Client: The target is a PilT domain protein from Bacillota, possibly just one domain of it. The site is mostly helical, and the binder is a nanobody.

Target sequence: MKILIDTNIILDVLLNRRPFVEKSARLFELAEKEKLEAFITSNSVTDIVYILRKAYRMEEIRNYLLIMFGFIKILNVAANDVVSALKMDVKDFEDAIIMQCAKQNGMDIIVSRNKKDFAGSPVKCLTVDEWYNEYCSNY

Starting nanobody: EVQLVESGGGLVQAGGSLRLSCVASGIEKLSLFLAWYRQPPGNERDWVATIMFSRPQQADSVKGRFTVSRDNAKNTLYLQMNSLEPEDTATYYCWDILKRIWGQGTLVTVSS

Computed backbone of the complex, before any changes:
């Protein structure tokens, strides 16, 4: 199963953000065990670093993200993805990029904290809770 | 309030072994990023080992002698200490990196 995550799924873990942290952490445990494939878009990584620098030193951020990216795969955002996303009738441009990349890379689902942002997505979007309840009981 | 509790310290002869354990109080779960530190008498806390997810790292001074591990079913962090030396004498602390919680410490004394 190929899962594209938004920035909040990583931030919930690294910033210990309740109530989301435990289910998001389970996603990454399964990804490390190769029970699923987790993906993030390359542009999301810059947002994550920007936010984390308020809570961690850069050396810590580098270490933590390099460990996580050992089992979370980073998808390229190509020029065609940017142009295609600009043509979509989607309010949030970053969400349009995620939808475009999910389609182009054959993702099975998108996991996000707020699936309303992905209305009309060509790839099914679940919250972390919905993903956990539907798929995690099988592991 | 959540507390981390270390156990397994004590007096041991040089060359001996000890296993330290760390648990969280109540039903609280340890985070995915955990570490062991030690404070020798009269000195600052020094890093000993870290485990992030299932991936351990050890300080050079203890590499090959100490092994950090975790048991998720028991919600327990371990430090296996082999081939102990008098220089390993310290109070050992567990540190939950993501929750930013220190343990109370357990004393390890290695006699020559």
């Amino acid at each position: 199963m190929k899962i594209l995550i938004d920035t909040n799924i990583i931030l919930d873990v690294l910033l210990n953000r309740r109530p989301f942290v435990e289910k998001s952490a389970r996603l990454f445990e399964l990804a490390e065990k190769e029970k699923l494939e987790a993906f993030i878009t390359s542009n999301s990584v810059t947002d994550i670093v920007y936010i984390l620098r308020k809570a961690y030193r850069m050396e810590e951020i580098r270490n933590y993200l390099l460990i996580m990216f050992g089992f979370i795969k980073i998808l390229n955002v190509a020029a065609n993805d940017v142009v295609s996303a600009l043509k979509m009738d989607v309010k949030d441009f970053e969400d349009a990029i995620i939808m475009q990349c999910a389609k182009q890379n054959g993702m099975d689902i998108i996991v996000s904290r707020n699936k309303k942002d992905f209305a009309g997505s060509p790839v099914k979007c679940l919250t972390v809770d919905e993903w956990y309840n539907e798929y995690c009981s099988n592991y | 309030e959540v507390q981390l509790v270390e156990s397994g310290g004590g007096l041991v002869q040089a060359g001996g072994s000890l296993r330290l354990s760390c648990v969280a109080s109540g039903i609280e779960k340890l985070s995915l990023f955990l570490a062991w530190y030690r404070q020798p008498p009269g000195n600052e806390r020094d890093w000993v080992a870290t485990i992030m997810f299932s991936r351990p790292q050890q300080a050079d001074s203890v590499k090959g002698r100490f092994t950090v591990s975790r048991d998720n079913a028991k919600n327990t962090l371990y430090l296996q200490m082999n081939s102990l030396e008098p220089e390993d004498t310290a109070t050992y602390y567990c540190w939950d990196i993501l929750k930013r919680i220190w343990g109370q410490g357990t004393l390890v004394t290695v006699s020559s």

Consultant: Every structure and binding effect here comes from computation, not measurement. Numbering runs sequentially along each chain, without an antibody scheme.

Client: What's the binding verdict on the first trial, L98V in CDR3?

Consultant: Unfavorable: much weaker predicted binding. Binder L98 rests against target V13 and L14, whereas valine only grazes the surface. The pose shifts, and binder E28 and L32 lose their contacts. Valine may be too short for this hydrophobic patch.

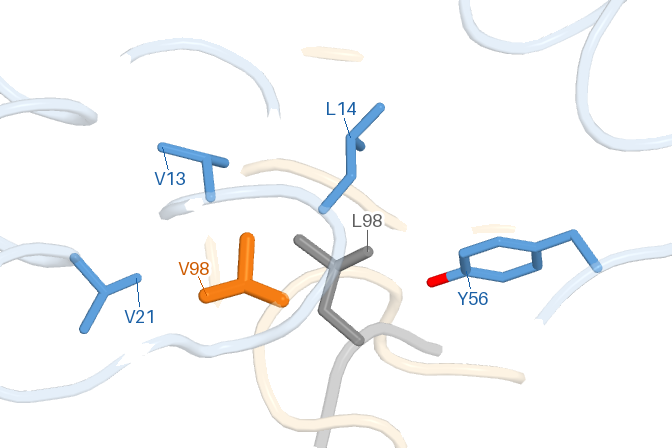
L98V near target V13, L14 and V21, with the old side chain gray, the new one orange and target residues blue. Here and below, any dashes link polar atoms that lie close in one sampled model; some don't hold up in repeat predictions, and the text doesn't count them.

Client: Is E28G+F33Y+Q57G a tighter or a looser binder than the start?

Consultant: Tighter, as modelled, so it becomes the incumbent, the design that mutations build on. G28 gives up a salt bridge to target R18, the ring at 33 moves from target L14 and Y64 to V13, and position 57 stays peripheral. In the shifted pose, framework Y37 hydrogen-bonds to target E60 and Y64. No single mutation can take the credit.

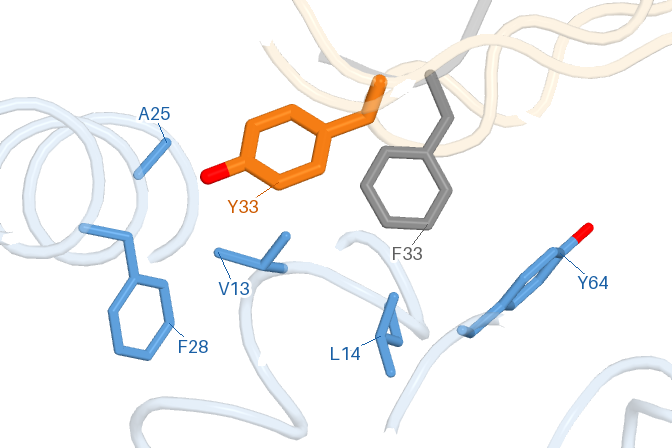
F33Y near target V13, L14 and Y64.

Client: How does L32I stack up against the incumbent?

Consultant: Far behind in predicted binding. Leucine in CDR1 touches target E29, while isoleucine finds no steady partner. Binder I97 and R100 also lose contacts with target L14 and L15, suggesting that branching near the backbone disturbs the neighboring loop.

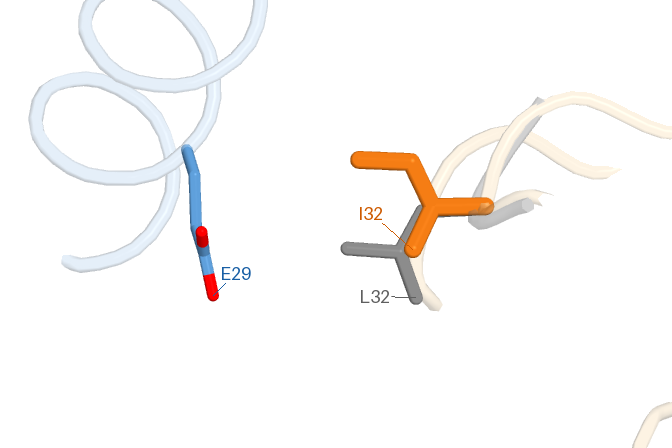
L32I near target E29.

Client: Weaker or stronger: the binder with Y33F+R55Y+L98I?

Consultant: Weaker, by prediction. F33 adds contact with target M68, but Y55 loses target F71 and the salt bridge to E32. I98 keeps target V13 and N16 while releasing V21 and A25. The losses seem to outweigh the gain, though the trial cannot apportion blame.

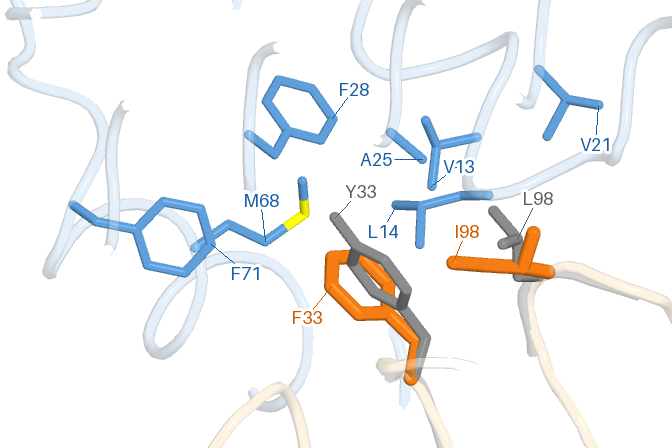
L98I and Y33F near target V13, V21, A25 and M68.

Client: Does M52I+G57A+K99L enhance binding?

Consultant: No, it reduces predicted binding. Flexible M52 spans target Y64, I67 and M68, whereas isoleucine reaches only I67. A57 adds packing against target N63 and I67, and position 99 remains marginal. The smaller hydrophobic footprint at 52 is a plausible cause.

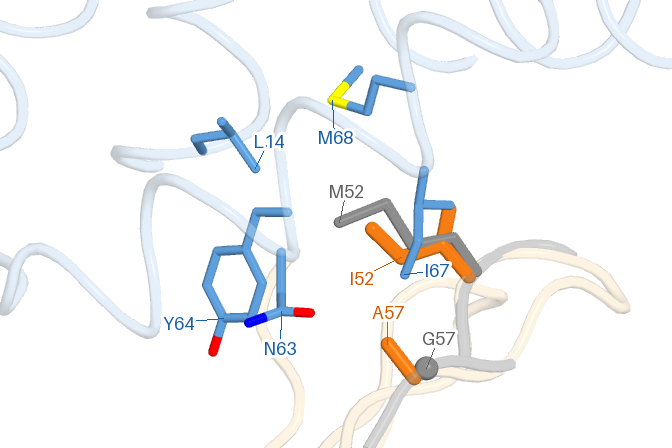
M52I and G57A near target N63, Y64, I67 and M68.

Client: What would you expect R55I to do to binding strength?

Consultant: Probably weaken it greatly. Isoleucine still lies against target I67 and F71 but loses both packing and the salt bridge with E32. Hydrophobic contact alone apparently cannot replace arginine's long reach and polar tip.

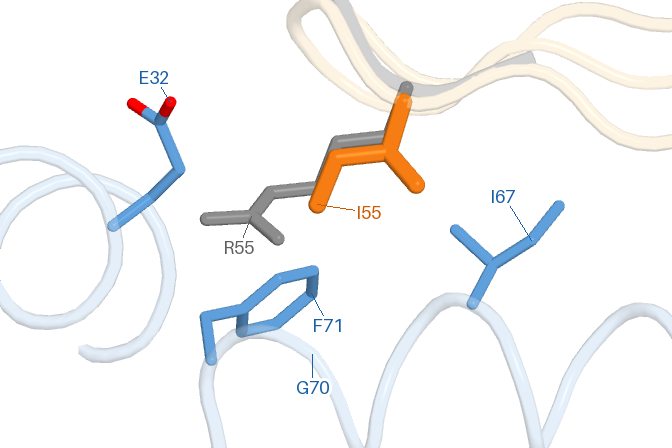
R55I near target E32, I67 and F71.

Client: What's the verdict on Y33W+G57D+W95L?

Consultant: Unfavorable: far weaker computed binding. The mutations enlarge the ring beside target V13, add an acid near target I67 and remove a tryptophan that only skims the target. No reliable pose emerges, so contacts cannot explain the drop.

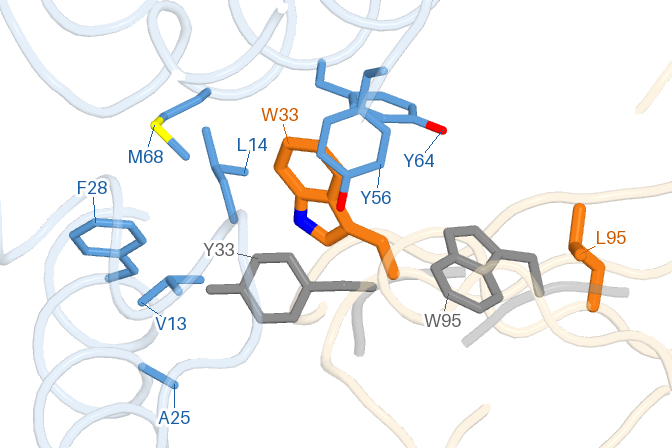
Y33W and W95L with target V13, F28, Y56 and Y64.

Client: Is T50L+R55S+L98R tighter or looser than the incumbent?

Consultant: Much looser, as predicted. R98 forms a salt bridge with target E22 but abandons V13, V21 and N16. S55 retains only target I67, and L50 trades that residue for N63. A new charge pair seems poor compensation for so much lost packing.

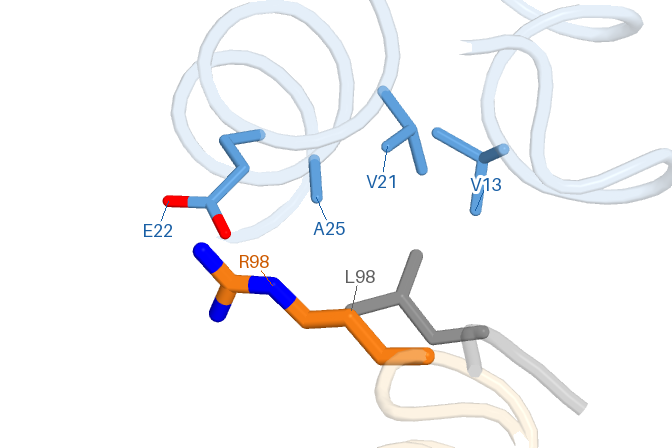
L98R near target V13, V21, E22 and A25.

Client: How does T50A+G57P+R100P stack up?

Consultant: Far behind in the predictions, with no dependable pose to interpret. In the incumbent, binder T50 meets target Y64 and I67, and binder R100 hydrogen-bonds to target Y56 and the L14 backbone. Proline cannot donate such bonds and constrains the backbone, but the cause remains uncertain.

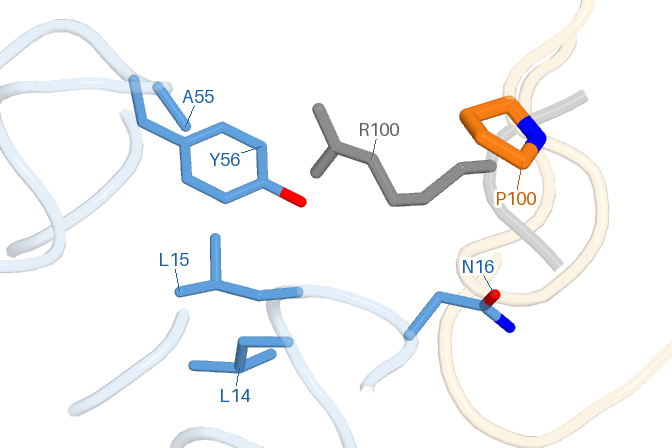
R100P laid onto the earlier design's pose, near target L14, L15, N16 and Y56.

Client: Weaker or stronger with I97V?

Consultant: Much weaker, as modelled. Binder I97 bridges target L14 and Y64, and valine, one carbon smaller, holds neither. Binder M52 also slips from target Y64 and M68 toward F71. This hydrophobic spot appears to need isoleucine's full length.

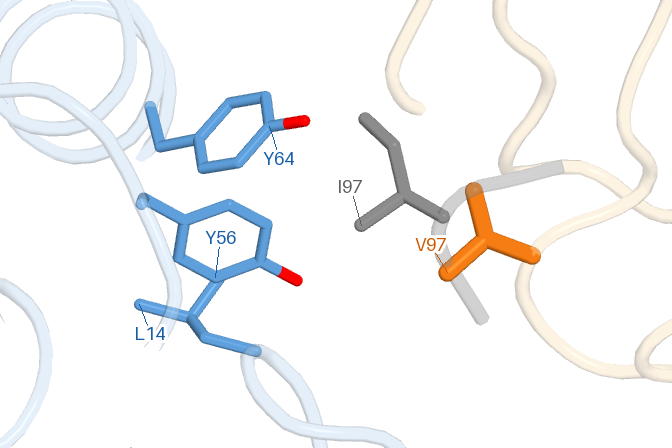
I97V near target L14, Y56 and Y64.

Client: Does T50L+F53W+R55Q enhance binding?

Consultant: No, predicted binding falls sharply. Binder F53 fits against target F28, E29, E32 and F71, while the bulkier tryptophan loses both aromatic partners. Q55 keeps only target I67. L50 adds target N63, apparently too little to offset these losses and others in CDR3.

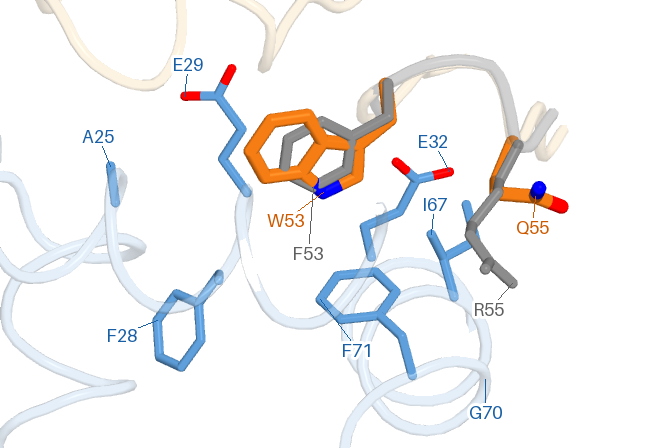
F53W and R55Q near target F28, E32, I67 and F71.

Client: What would you expect from P56S, if anything?

Consultant: Probably stronger binding, and it becomes the incumbent. Either residue merely brushes target I67, while neighboring binder R55 gains target G70 and loses E32, salt bridge included. Serine may let CDR2 relax, but the contacts don't clearly explain the gain.

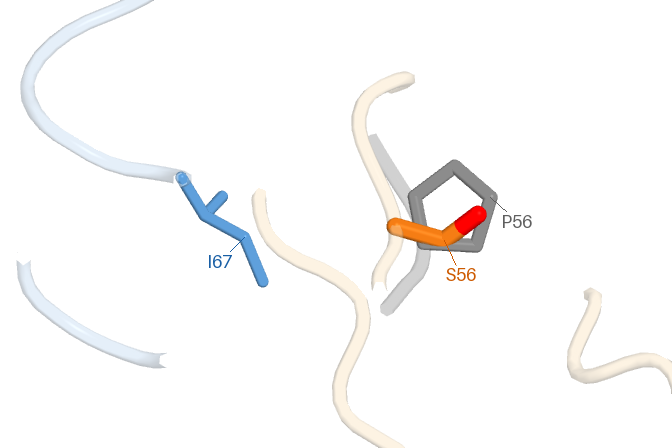
P56S near target I67.

Client: What's the binding verdict on Y33Q+F53Y+S54F?

Consultant: Unfavorable: much weaker expected binding. The pose shifts, carrying position 53 from the target's F28 and F71 patch to V13, L14 and Y64. F54 packs extensively around target L14 and Y64, but Q33 scarcely engages, and framework Y37 loses its hydrogen bonds to the target. The new contacts seem to cost a better overall arrangement.

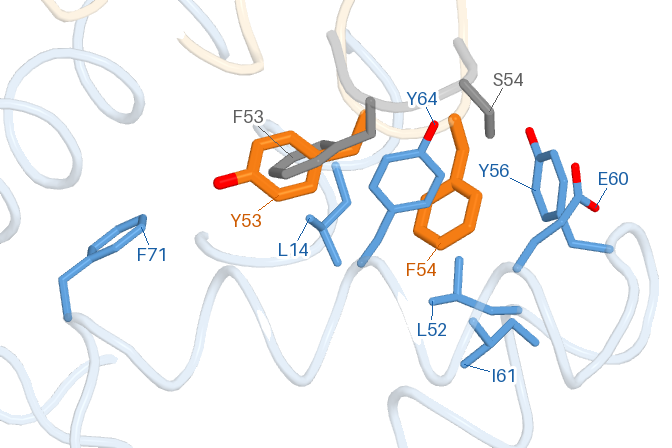
F53Y and S54F, with the old binder laid onto the new pose, near target L14, Y56, Y64 and F71.

Client: Is S54V tighter or looser than the incumbent?

Consultant: Far looser, by prediction. Serine hydrogen-bonds to target E32, which valine can do only through its backbone. Adjacent binder F53 also loses target F71. Despite some gains elsewhere, a small polar residue appears to suit this position better.

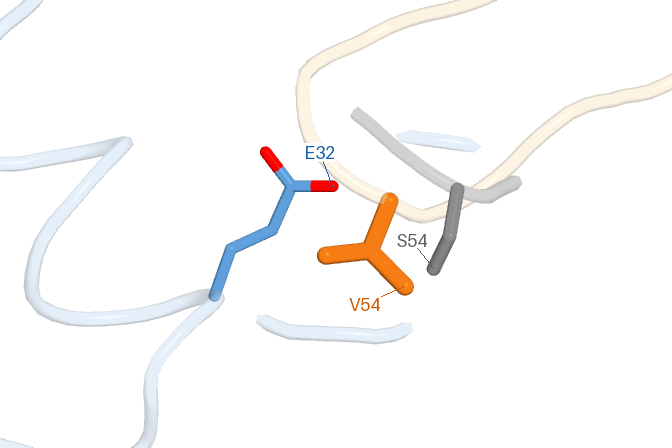
S54V near target E32.

Client: How does L32D+G57R+L98I stack up?

Consultant: Ahead in predicted binding, and all three mutations carry forward. Where glycine offered almost nothing, binder R57 hydrogen-bonds to target N63 and lies along L66 and I67. D32 sits near the like-charged target E29, and I98 gives up target V21 and A25. The arginine plausibly outweighs those costs, though no variant isolates it.

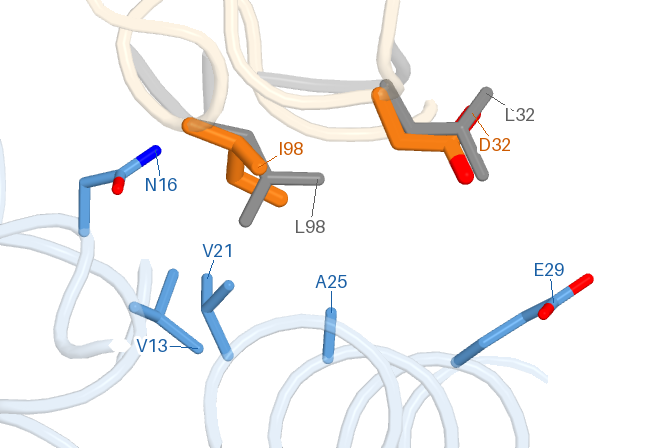
L98I and L32D near target V13, N16, V21, A25 and E29.

Client: Weaker or stronger with F53V?

Consultant: Much weaker, as computed. Valine keeps target E32 but loses E29 and F71. Binder S54 and R55 regain polar bonds to target E32 without rescuing it, which suggests that the ring's packing matters more.

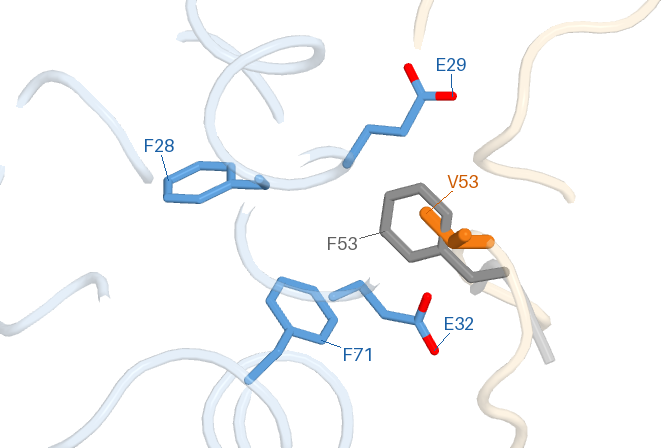
F53V near target F28, E29, E32 and F71.

Client: Does Q58E enhance binding?

Consultant: No, predicted binding is essentially unaltered, so the incumbent stays. Both side chains only skim target N63, presumably leaving the added charge little to act on.

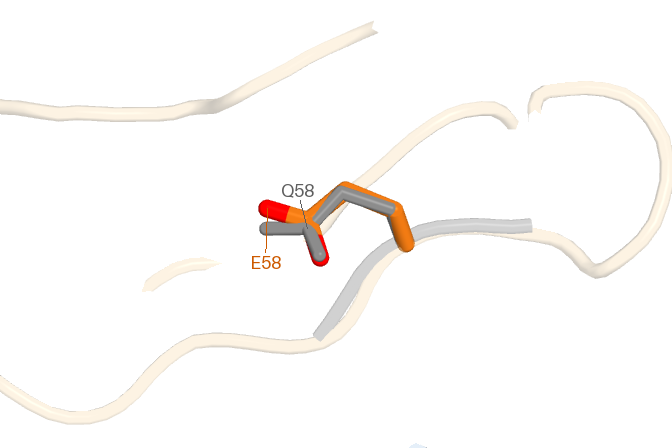
Q58E, with no target residue close enough to be drawn.

Client: Which design is best overall?

Consultant: The one from trial 15, carrying E28G+L32D+F33Y+P56S+Q57R+L98I relative to the start. Its predicted binding is far better than the starting design's, and its interface is modelled with confidence.

Final nanobody: EVQLVESGGGLVQAGGSLRLSCVASGIGKLSDYLAWYRQPPGNERDWVATIMFSRSRQADSVKGRFTVSRDNAKNTLYLQMNSLEPEDTATYYCWDIIKRIWGQGTLVTVSS

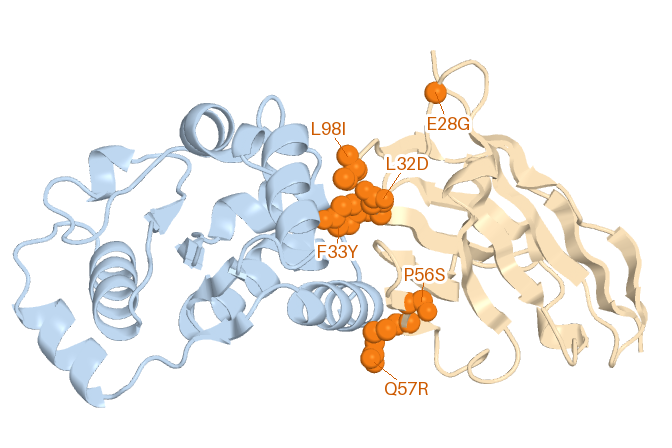
The final complex, with the target pale blue, the binder pale orange and side chains that differ from the start as orange spheres.

Client: What does this target want from a binder?

Consultant: The predictions favor closely fitted hydrophobic side chains: binder I97 against target L14 and Y64, leucine or isoleucine at binder 98 beside target V13, and binder F53 against target F71. Binder T50 and M52 cover target Y64 and I67, and binder Y33 meets target V13, although these three are only ever changed alongside other positions.

Around that core, they favor a small polar residue at binder 54, serine over proline at 56, and arginines at 55, 57 and 100 that both pack and hydrogen-bond, with 55 the best supported. The framework takes part too: its Y37 and W47 engage target E60 and Y64, and its E44 and D46 pair with the target's own R57.

They disfavor shrinking binder 53, 97 or 98 to valine, placing branched hydrophobic residues such as I32, V54 or I55 in the binder's loops, and trading established packing for a new salt bridge.